# Fitting a helix and a strand to an IS200/IS605 transposase

An exposed β-strand edge poses an awkward chemical problem. Its backbone needs hydrogen-bond partners in precise alignment, while the side chains around it make demands of their own. On this target, a bacterial IS200/IS605 family transposase, those side chains include a hydrophobic patch and a rim of polar and positively charged groups, and a binder has to accommodate them all at once.

Target sequence: MSLWRLYYHLVWATKKCQPLITTNIETELYSYIIGKADQLGSIIHAIDGVENHIHLVASIPPRISISNFVQNIKGSSAHHLNHLSSSKDVFIWQRGYGVFSLGGKQLEQAVAYVKNQKAHHLNGTTISSLENHTHEDDSPKFKTS

Starting design, an 87-residue minibinder: SAEDYKEAREFLKTLAPIVIDYLRYMAEKLGDGTGEVVIEVLVEDEDNGGEPKPVVVKAKVDLKNIDKEIEKLEETVQEVLEDLANQ

All structures and changes in binding described here were predicted by computation, and none was measured.

In the starting model, the binder's first helix lay across target residues V11, F100, L102 and Y113. Alongside it, E36, V38 and E40 of the binder's first strand formed backbone hydrogen bonds with target S101, V99 and Y97. Each step edited the working design, meaning the best one so far, and was compared with it.

## Along the paired strand

The first step, L42E, was predicted to be advantageous. The strand's leucine had rested against target R95, whereas the glutamate only grazed it, and binder E40 gained a hydrogen bond to target Y97. A negative charge near arginine may have helped, although this model showed no salt bridge from the new side chain. L42E entered the working design.

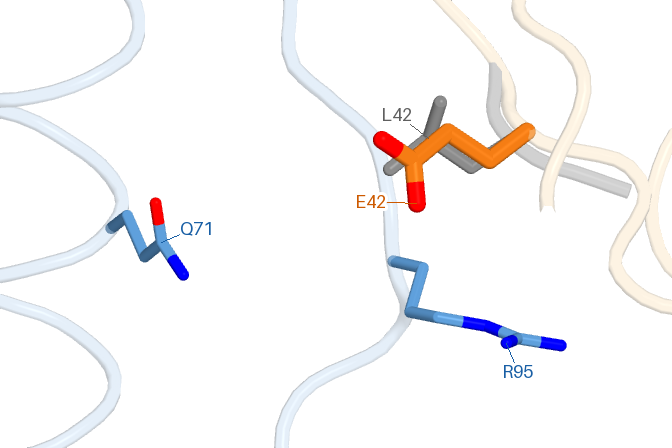
L42E beside target Q71 and R95, with the old side chain in gray, the new one in orange and target residues in blue. Only one of the repeated predictions is pictured each time, with dashes for its possible hydrogen bonds; the text goes by what most predictions agree on, which may be fewer bonds.

T34S and L73I together underperformed in silico and were dropped. At strand position 34, a faint contact with target L102 and G103 gave way to an equally faint one with Q106. Position 73, in the second helix, had no lasting contact in either form. The contacts do not explain this loss.

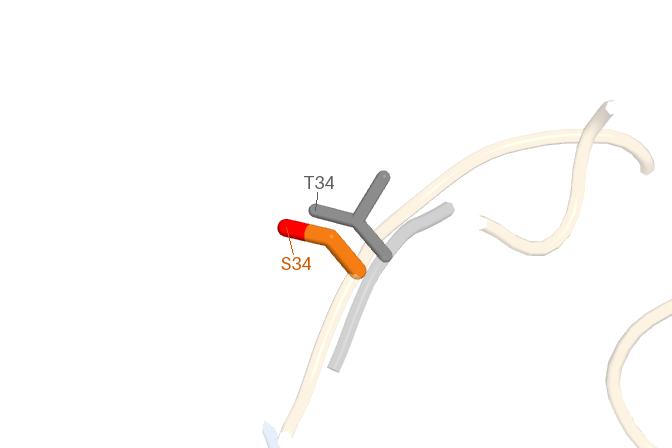
T34S, with no target residue near enough to be drawn.

The pair G35F and E36H also brought a predicted loss. The phenylalanine reached target Q106, but position 36 lost its backbone hydrogen bond to target S101, and binder L30 came away from Q106. Disturbed strand pairing is a plausible cause, though neither edit was tested alone.

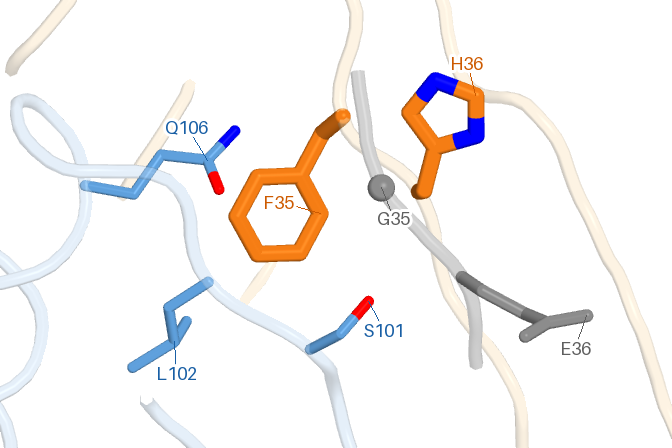
G35F and E36H with target S101, L102 and Q106.

I39R was predicted to be severely damaging. The isoleucine had only brushed target Y97 and G98, and the arginine did no more at V99 and S101. Yet the whole binder shifted, losing the backbone bond between its E36 and target S101 along with helix contacts to target A13 and K16. The isoleucine may have supported the binder's own fold in a way that a long, charged side chain could not.

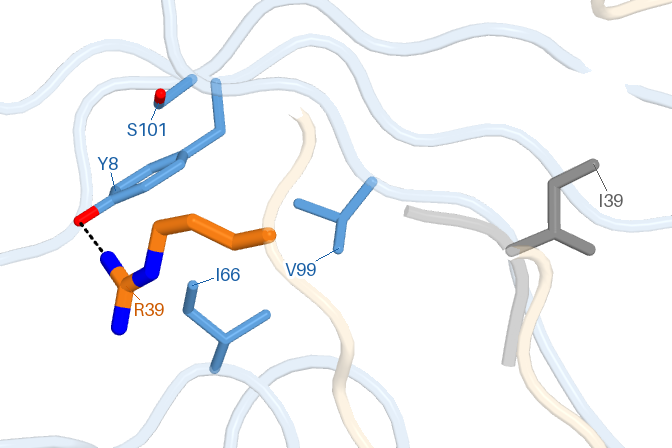
I39R near target Y8, I66, V99 and S101, with the old binder laid onto the new pose.

## The faces of the first helix

L15V was predicted to be tolerated, with no clear change. Leucine had sat against target V11 and Y97, while the shorter valine just skimmed V11 and G98. Other hydrophobic contacts rearranged, perhaps compensating. As with other ties, the working design stayed as it was.

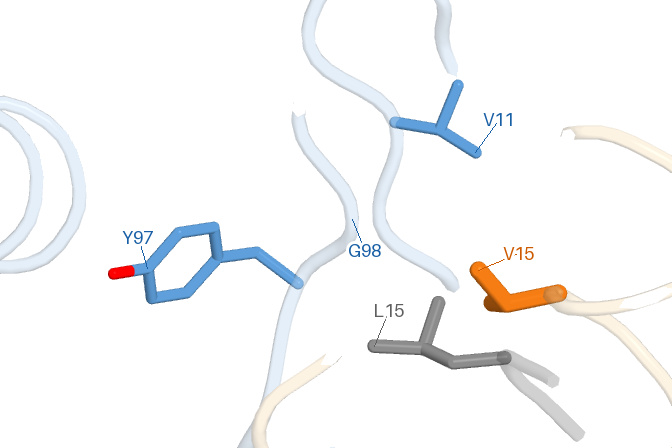
L15V with target V11, Y97 and G98.

K13R left predicted binding essentially unchanged. The lysine had no steady partner, and the arginine reached target H133. An extra contact in a model does not necessarily bring an advantage.

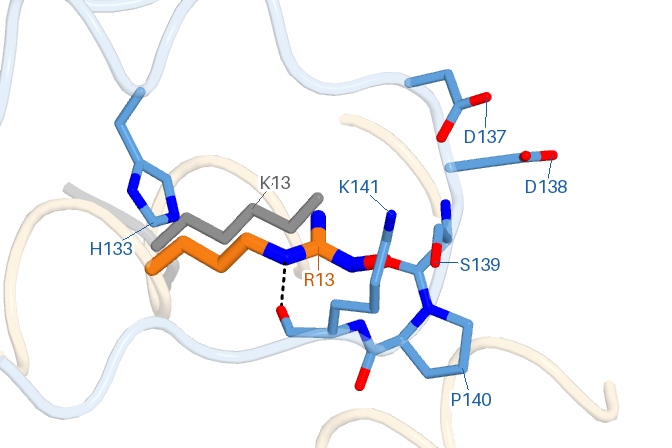
K13R beside target H133 and the stretch from D137 to K141.

Combining I20L with Y22I was likewise neutral in silico. Position 20 lost its contact with target I127. Binder Y22 had nestled among target H9, F100, L102, A110 and Y113, and the smaller isoleucine met H9, H55 and Y113, while binder L23 picked up F100. This suggests that a nonaromatic hydrophobic group could serve at position 22, at least in this combination.

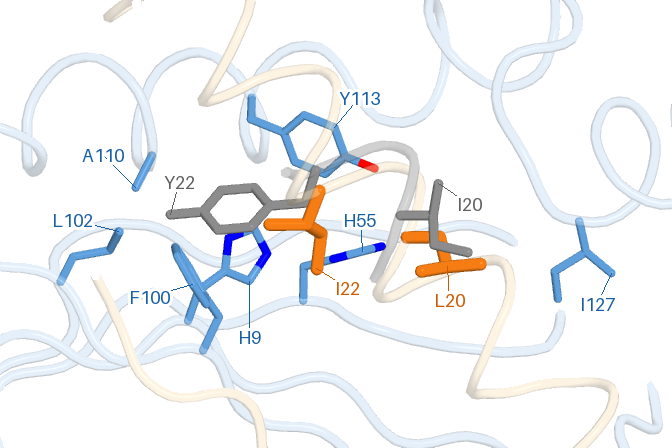
I20L and Y22I with target H9, H55, F100, L102, A110, Y113 and I127.

With L15W, the design was predicted to bind far worse. The tryptophan kept leucine's contact with target V11 and traded Y97 for W12 and A13. Along the helix, binder E7, F11 and Y22 lost touch with target K16, A13 and A110, respectively. Since valine was tolerated, the likely problem was a bulky ring that kept the helix from settling.

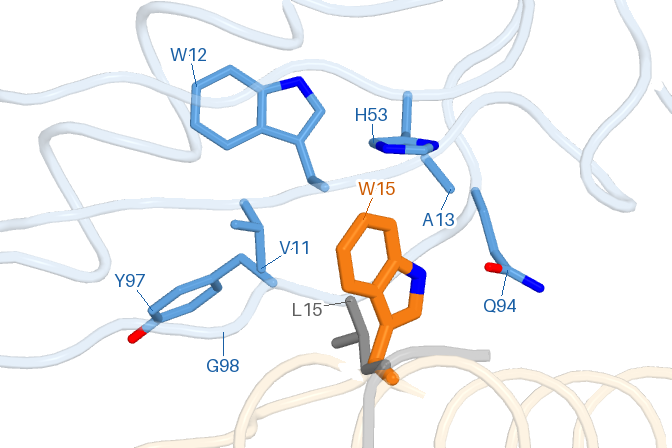
L15W among target V11, W12, A13, H53 and Y97.

## Polar contacts and the strand's side chains

D21W with V38F produced a predicted loss. The helix's aspartate had hydrogen-bonded to target Y113, and the tryptophan found no stable partner. On the strand, F38 preserved both the backbone bond and the packing with target V99. The contacts cast suspicion on D21W, but this step alone could not separate the edits.

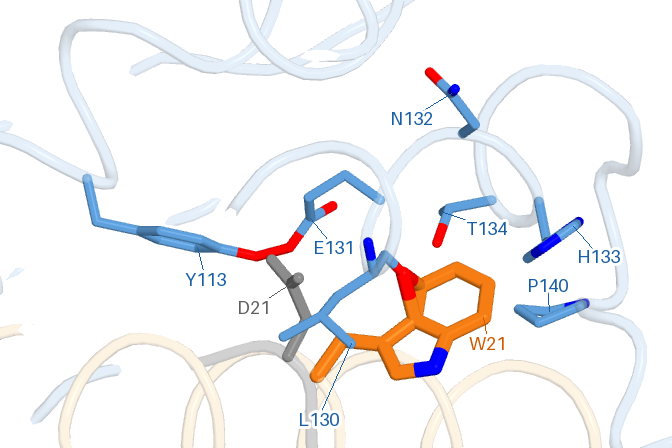
D21W with target Y113, the stretch from L130 to T134, and P140.

E44D made no appreciable difference to the prediction. The shorter loop residue gave up glutamate's close packing against target R95 but kept the salt bridge, so the extra length appeared dispensable.

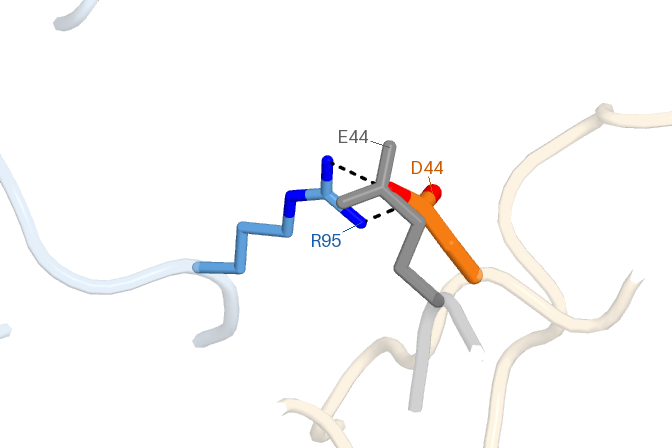
E44D next to target R95.

V38F on its own was predicted to be tolerated, without a gain. The ring added contact with target Y97 and the backbone bond to V99 held, although binder E40 lost a hydrogen bond to Y97. This points to D21W as the source of the earlier loss, probably because it removed a hydrogen-bond acceptor facing target Y113.

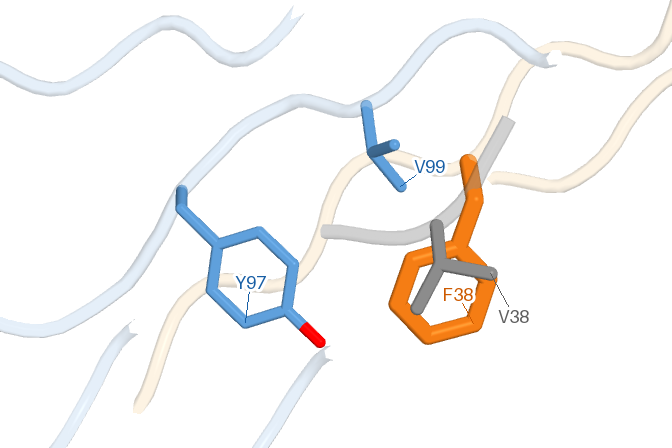
V38F with target Y97 and V99.

L15A and E44Q together came out level with the working design in silico. Alanine no longer reached target V11 or Y97, and glutamine lost the salt bridge to target R95. New contacts from binder V41 to target R95 and G96 may have offset this. Neither the leucine nor the loop's charge seemed essential in this setting.

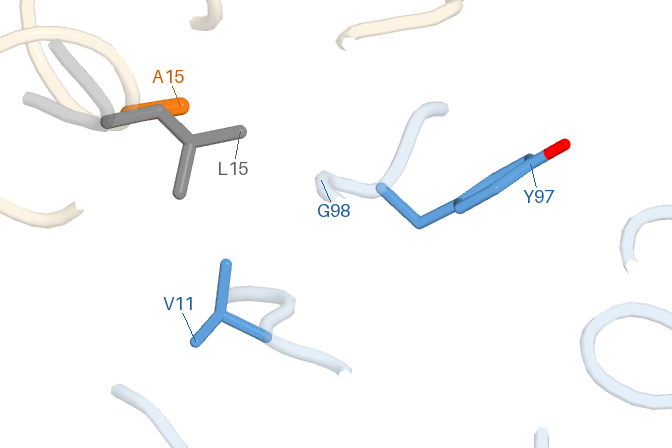
L15A with target V11, Y97 and G98.

## Around the middle of the helix

M26N was predicted to be damaging. In the working design, methionine stretched across target L102, Q106, Q109 and A110, and asparagine held on to none of them. A flexible, nonpolar chain can lie along even the carbon stems of glutamines, which a short amide is probably ill suited to do.

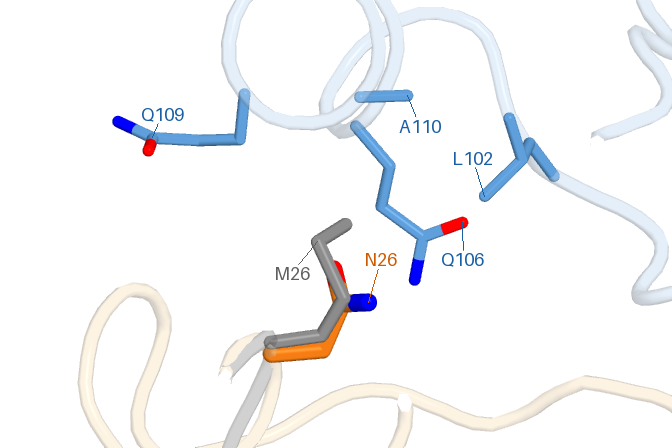
M26N facing target L102, Q106, Q109 and A110.

I18L underperformed in silico as well. Isoleucine had touched both target V11 and H53, while leucine retained only H53. The two side chains are the same size, so the site seems sensitive to shape, favoring a branch close to the backbone.

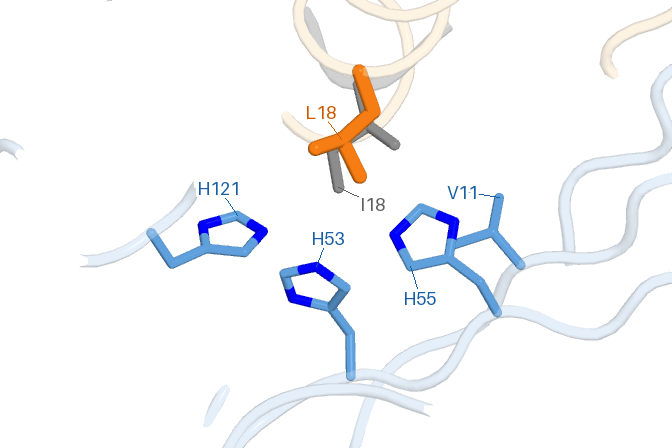
I18L with target V11, H53, H55 and H121.

The charge reversal K13D was predicted to be neutral. Neither side chain engaged the target steadily, though binder D21 gained a hydrogen bond to target H120. Taken with K13R, this suggested that charge mattered little at position 13.

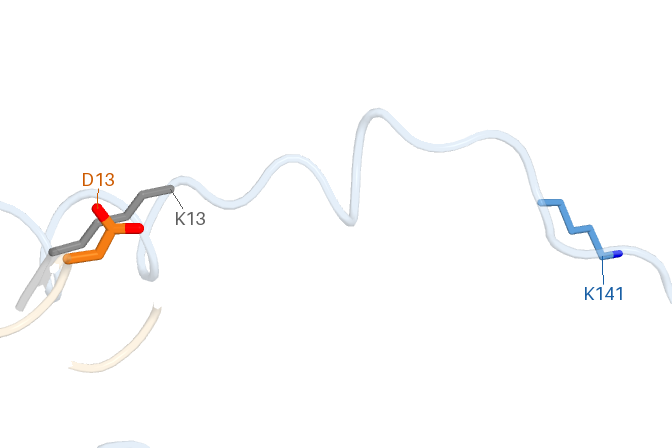
K13D near target K141.

Y22F outperformed the working design in silico and was carried forward alongside L42E. Phenylalanine kept the same target neighbors as tyrosine: H9, F100, L102, A110 and Y113. Elsewhere, binder E7 and D21 gained hydrogen bonds to target Q94 and H120, and contacts around target F100 were reshuffled. Burying a hydroxyl without a good partner costs energy, so removing it may have suited this largely nonpolar pocket.

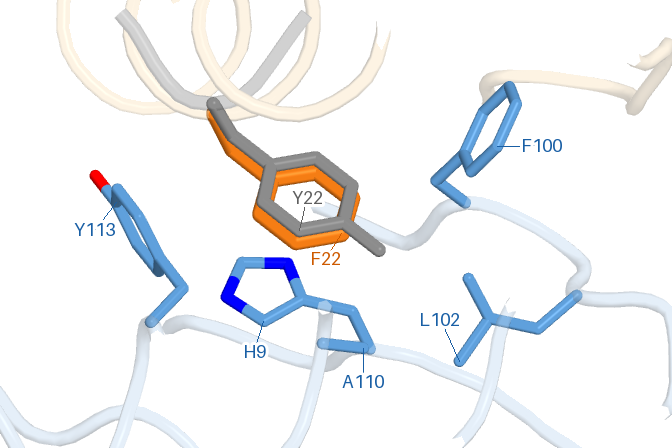
Y22F among target H9, F100, L102, A110 and Y113.

The next step, F22H, gave a predicted loss, and phenylalanine stayed. Histidine kept only target H9 of the former partners, and binder Y25 lost its hydrogen bond to target Q109. With a polar ring disfavored and isoleucine tolerated in an earlier pair, hydrophobicity appeared to matter more here than aromaticity.

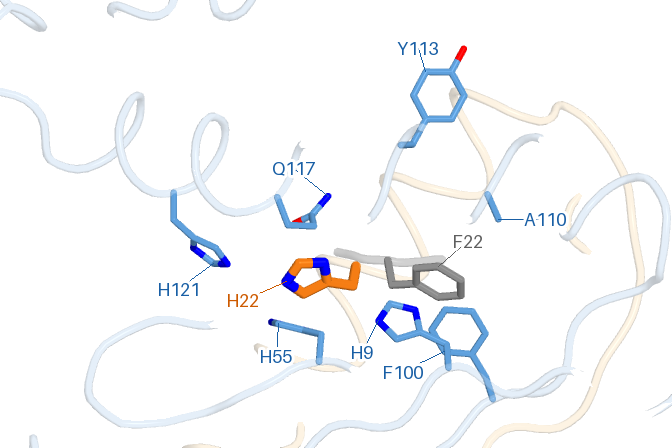
F22H with target H9, H55, F100, A110 and Y113.

## The flanks of the interface

G33S with E42D was predicted to bind worse. The loop serine made firmer contact with target Q106 than glycine had. In the current working design, E42 formed a salt bridge with target R95, and aspartate stayed in contact but lost that bridge. Its shorter reach could explain the result, as could the loss of glycine's flexibility in the loop.

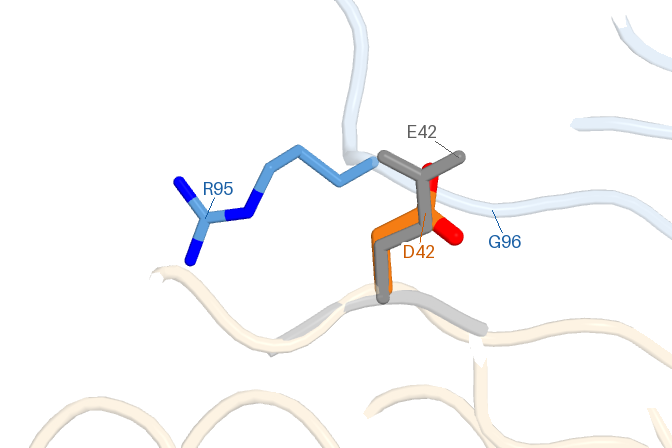
E42D by target R95 and G96, with the old binder laid onto the new pose.

F11N and G35I together yielded a predicted gain, and both were kept. Binder F11 had lain against target A13, Q94 and G96, whereas asparagine hydrogen-bonded to Q94 and the backbone of R95. On the opposite flank, where glycine had hardly met the target, I35 settled against F100, L102 and Q106. The binder shifted, exchanging the salt bridge from its E7 to target K15 for one from its E10 to target K16. Both edits made chemically sensible contacts, and neither can be credited alone.

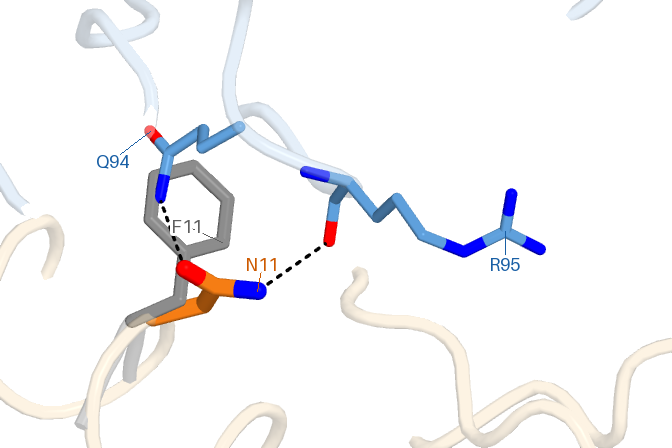
F11N by target Q94 and R95, with the old binder laid onto the new pose.

## What this target wants from a binder

The best design overall carried F11N, Y22F, G35I and L42E. It was predicted to bind far better than the start, and its interface was modelled with confidence.

Its sequence: SAEDYKEARENLKTLAPIVIDFLRYMAEKLGDGTIEVVIEVEVEDEDNGGEPKPVVVKAKVDLKNIDKEIEKLEETVQEVLEDLANQ

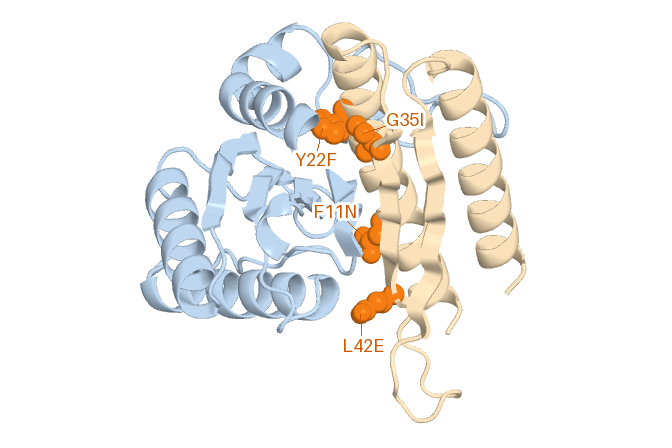
The whole final complex, with the target in pale blue, the binder in pale orange and the side chains that differ from the start as orange spheres.

The predictions favor a helix with a closely fitted hydrophobic face: phenylalanine at binder position 22 among target F100, L102 and Y113, isoleucine at 18 against V11 and H53, and a long nonpolar chain at 26 along Q106 and Q109. Beside these, they favor aspartate at 21, hydrogen-bonded to target Y113 and H120.

On the strand, the favored arrangement keeps binder positions 36, 38 and 40 paired with the target backbone and puts glutamate at 42 near target R95. Asparagine at 11 and isoleucine at 35 are supported as a pair, one offering hydrogen bonds and the other nonpolar surface. Positions 13, 38 and 44 allow some freedom of side chain, and 15 accepts smaller residues.

The predictions argue against tryptophan at 15 and probably at 21, polar replacements at 22 or 26, leucine at 18, arginine at 39, and edits that loosen the strand's backbone pairing with target S101.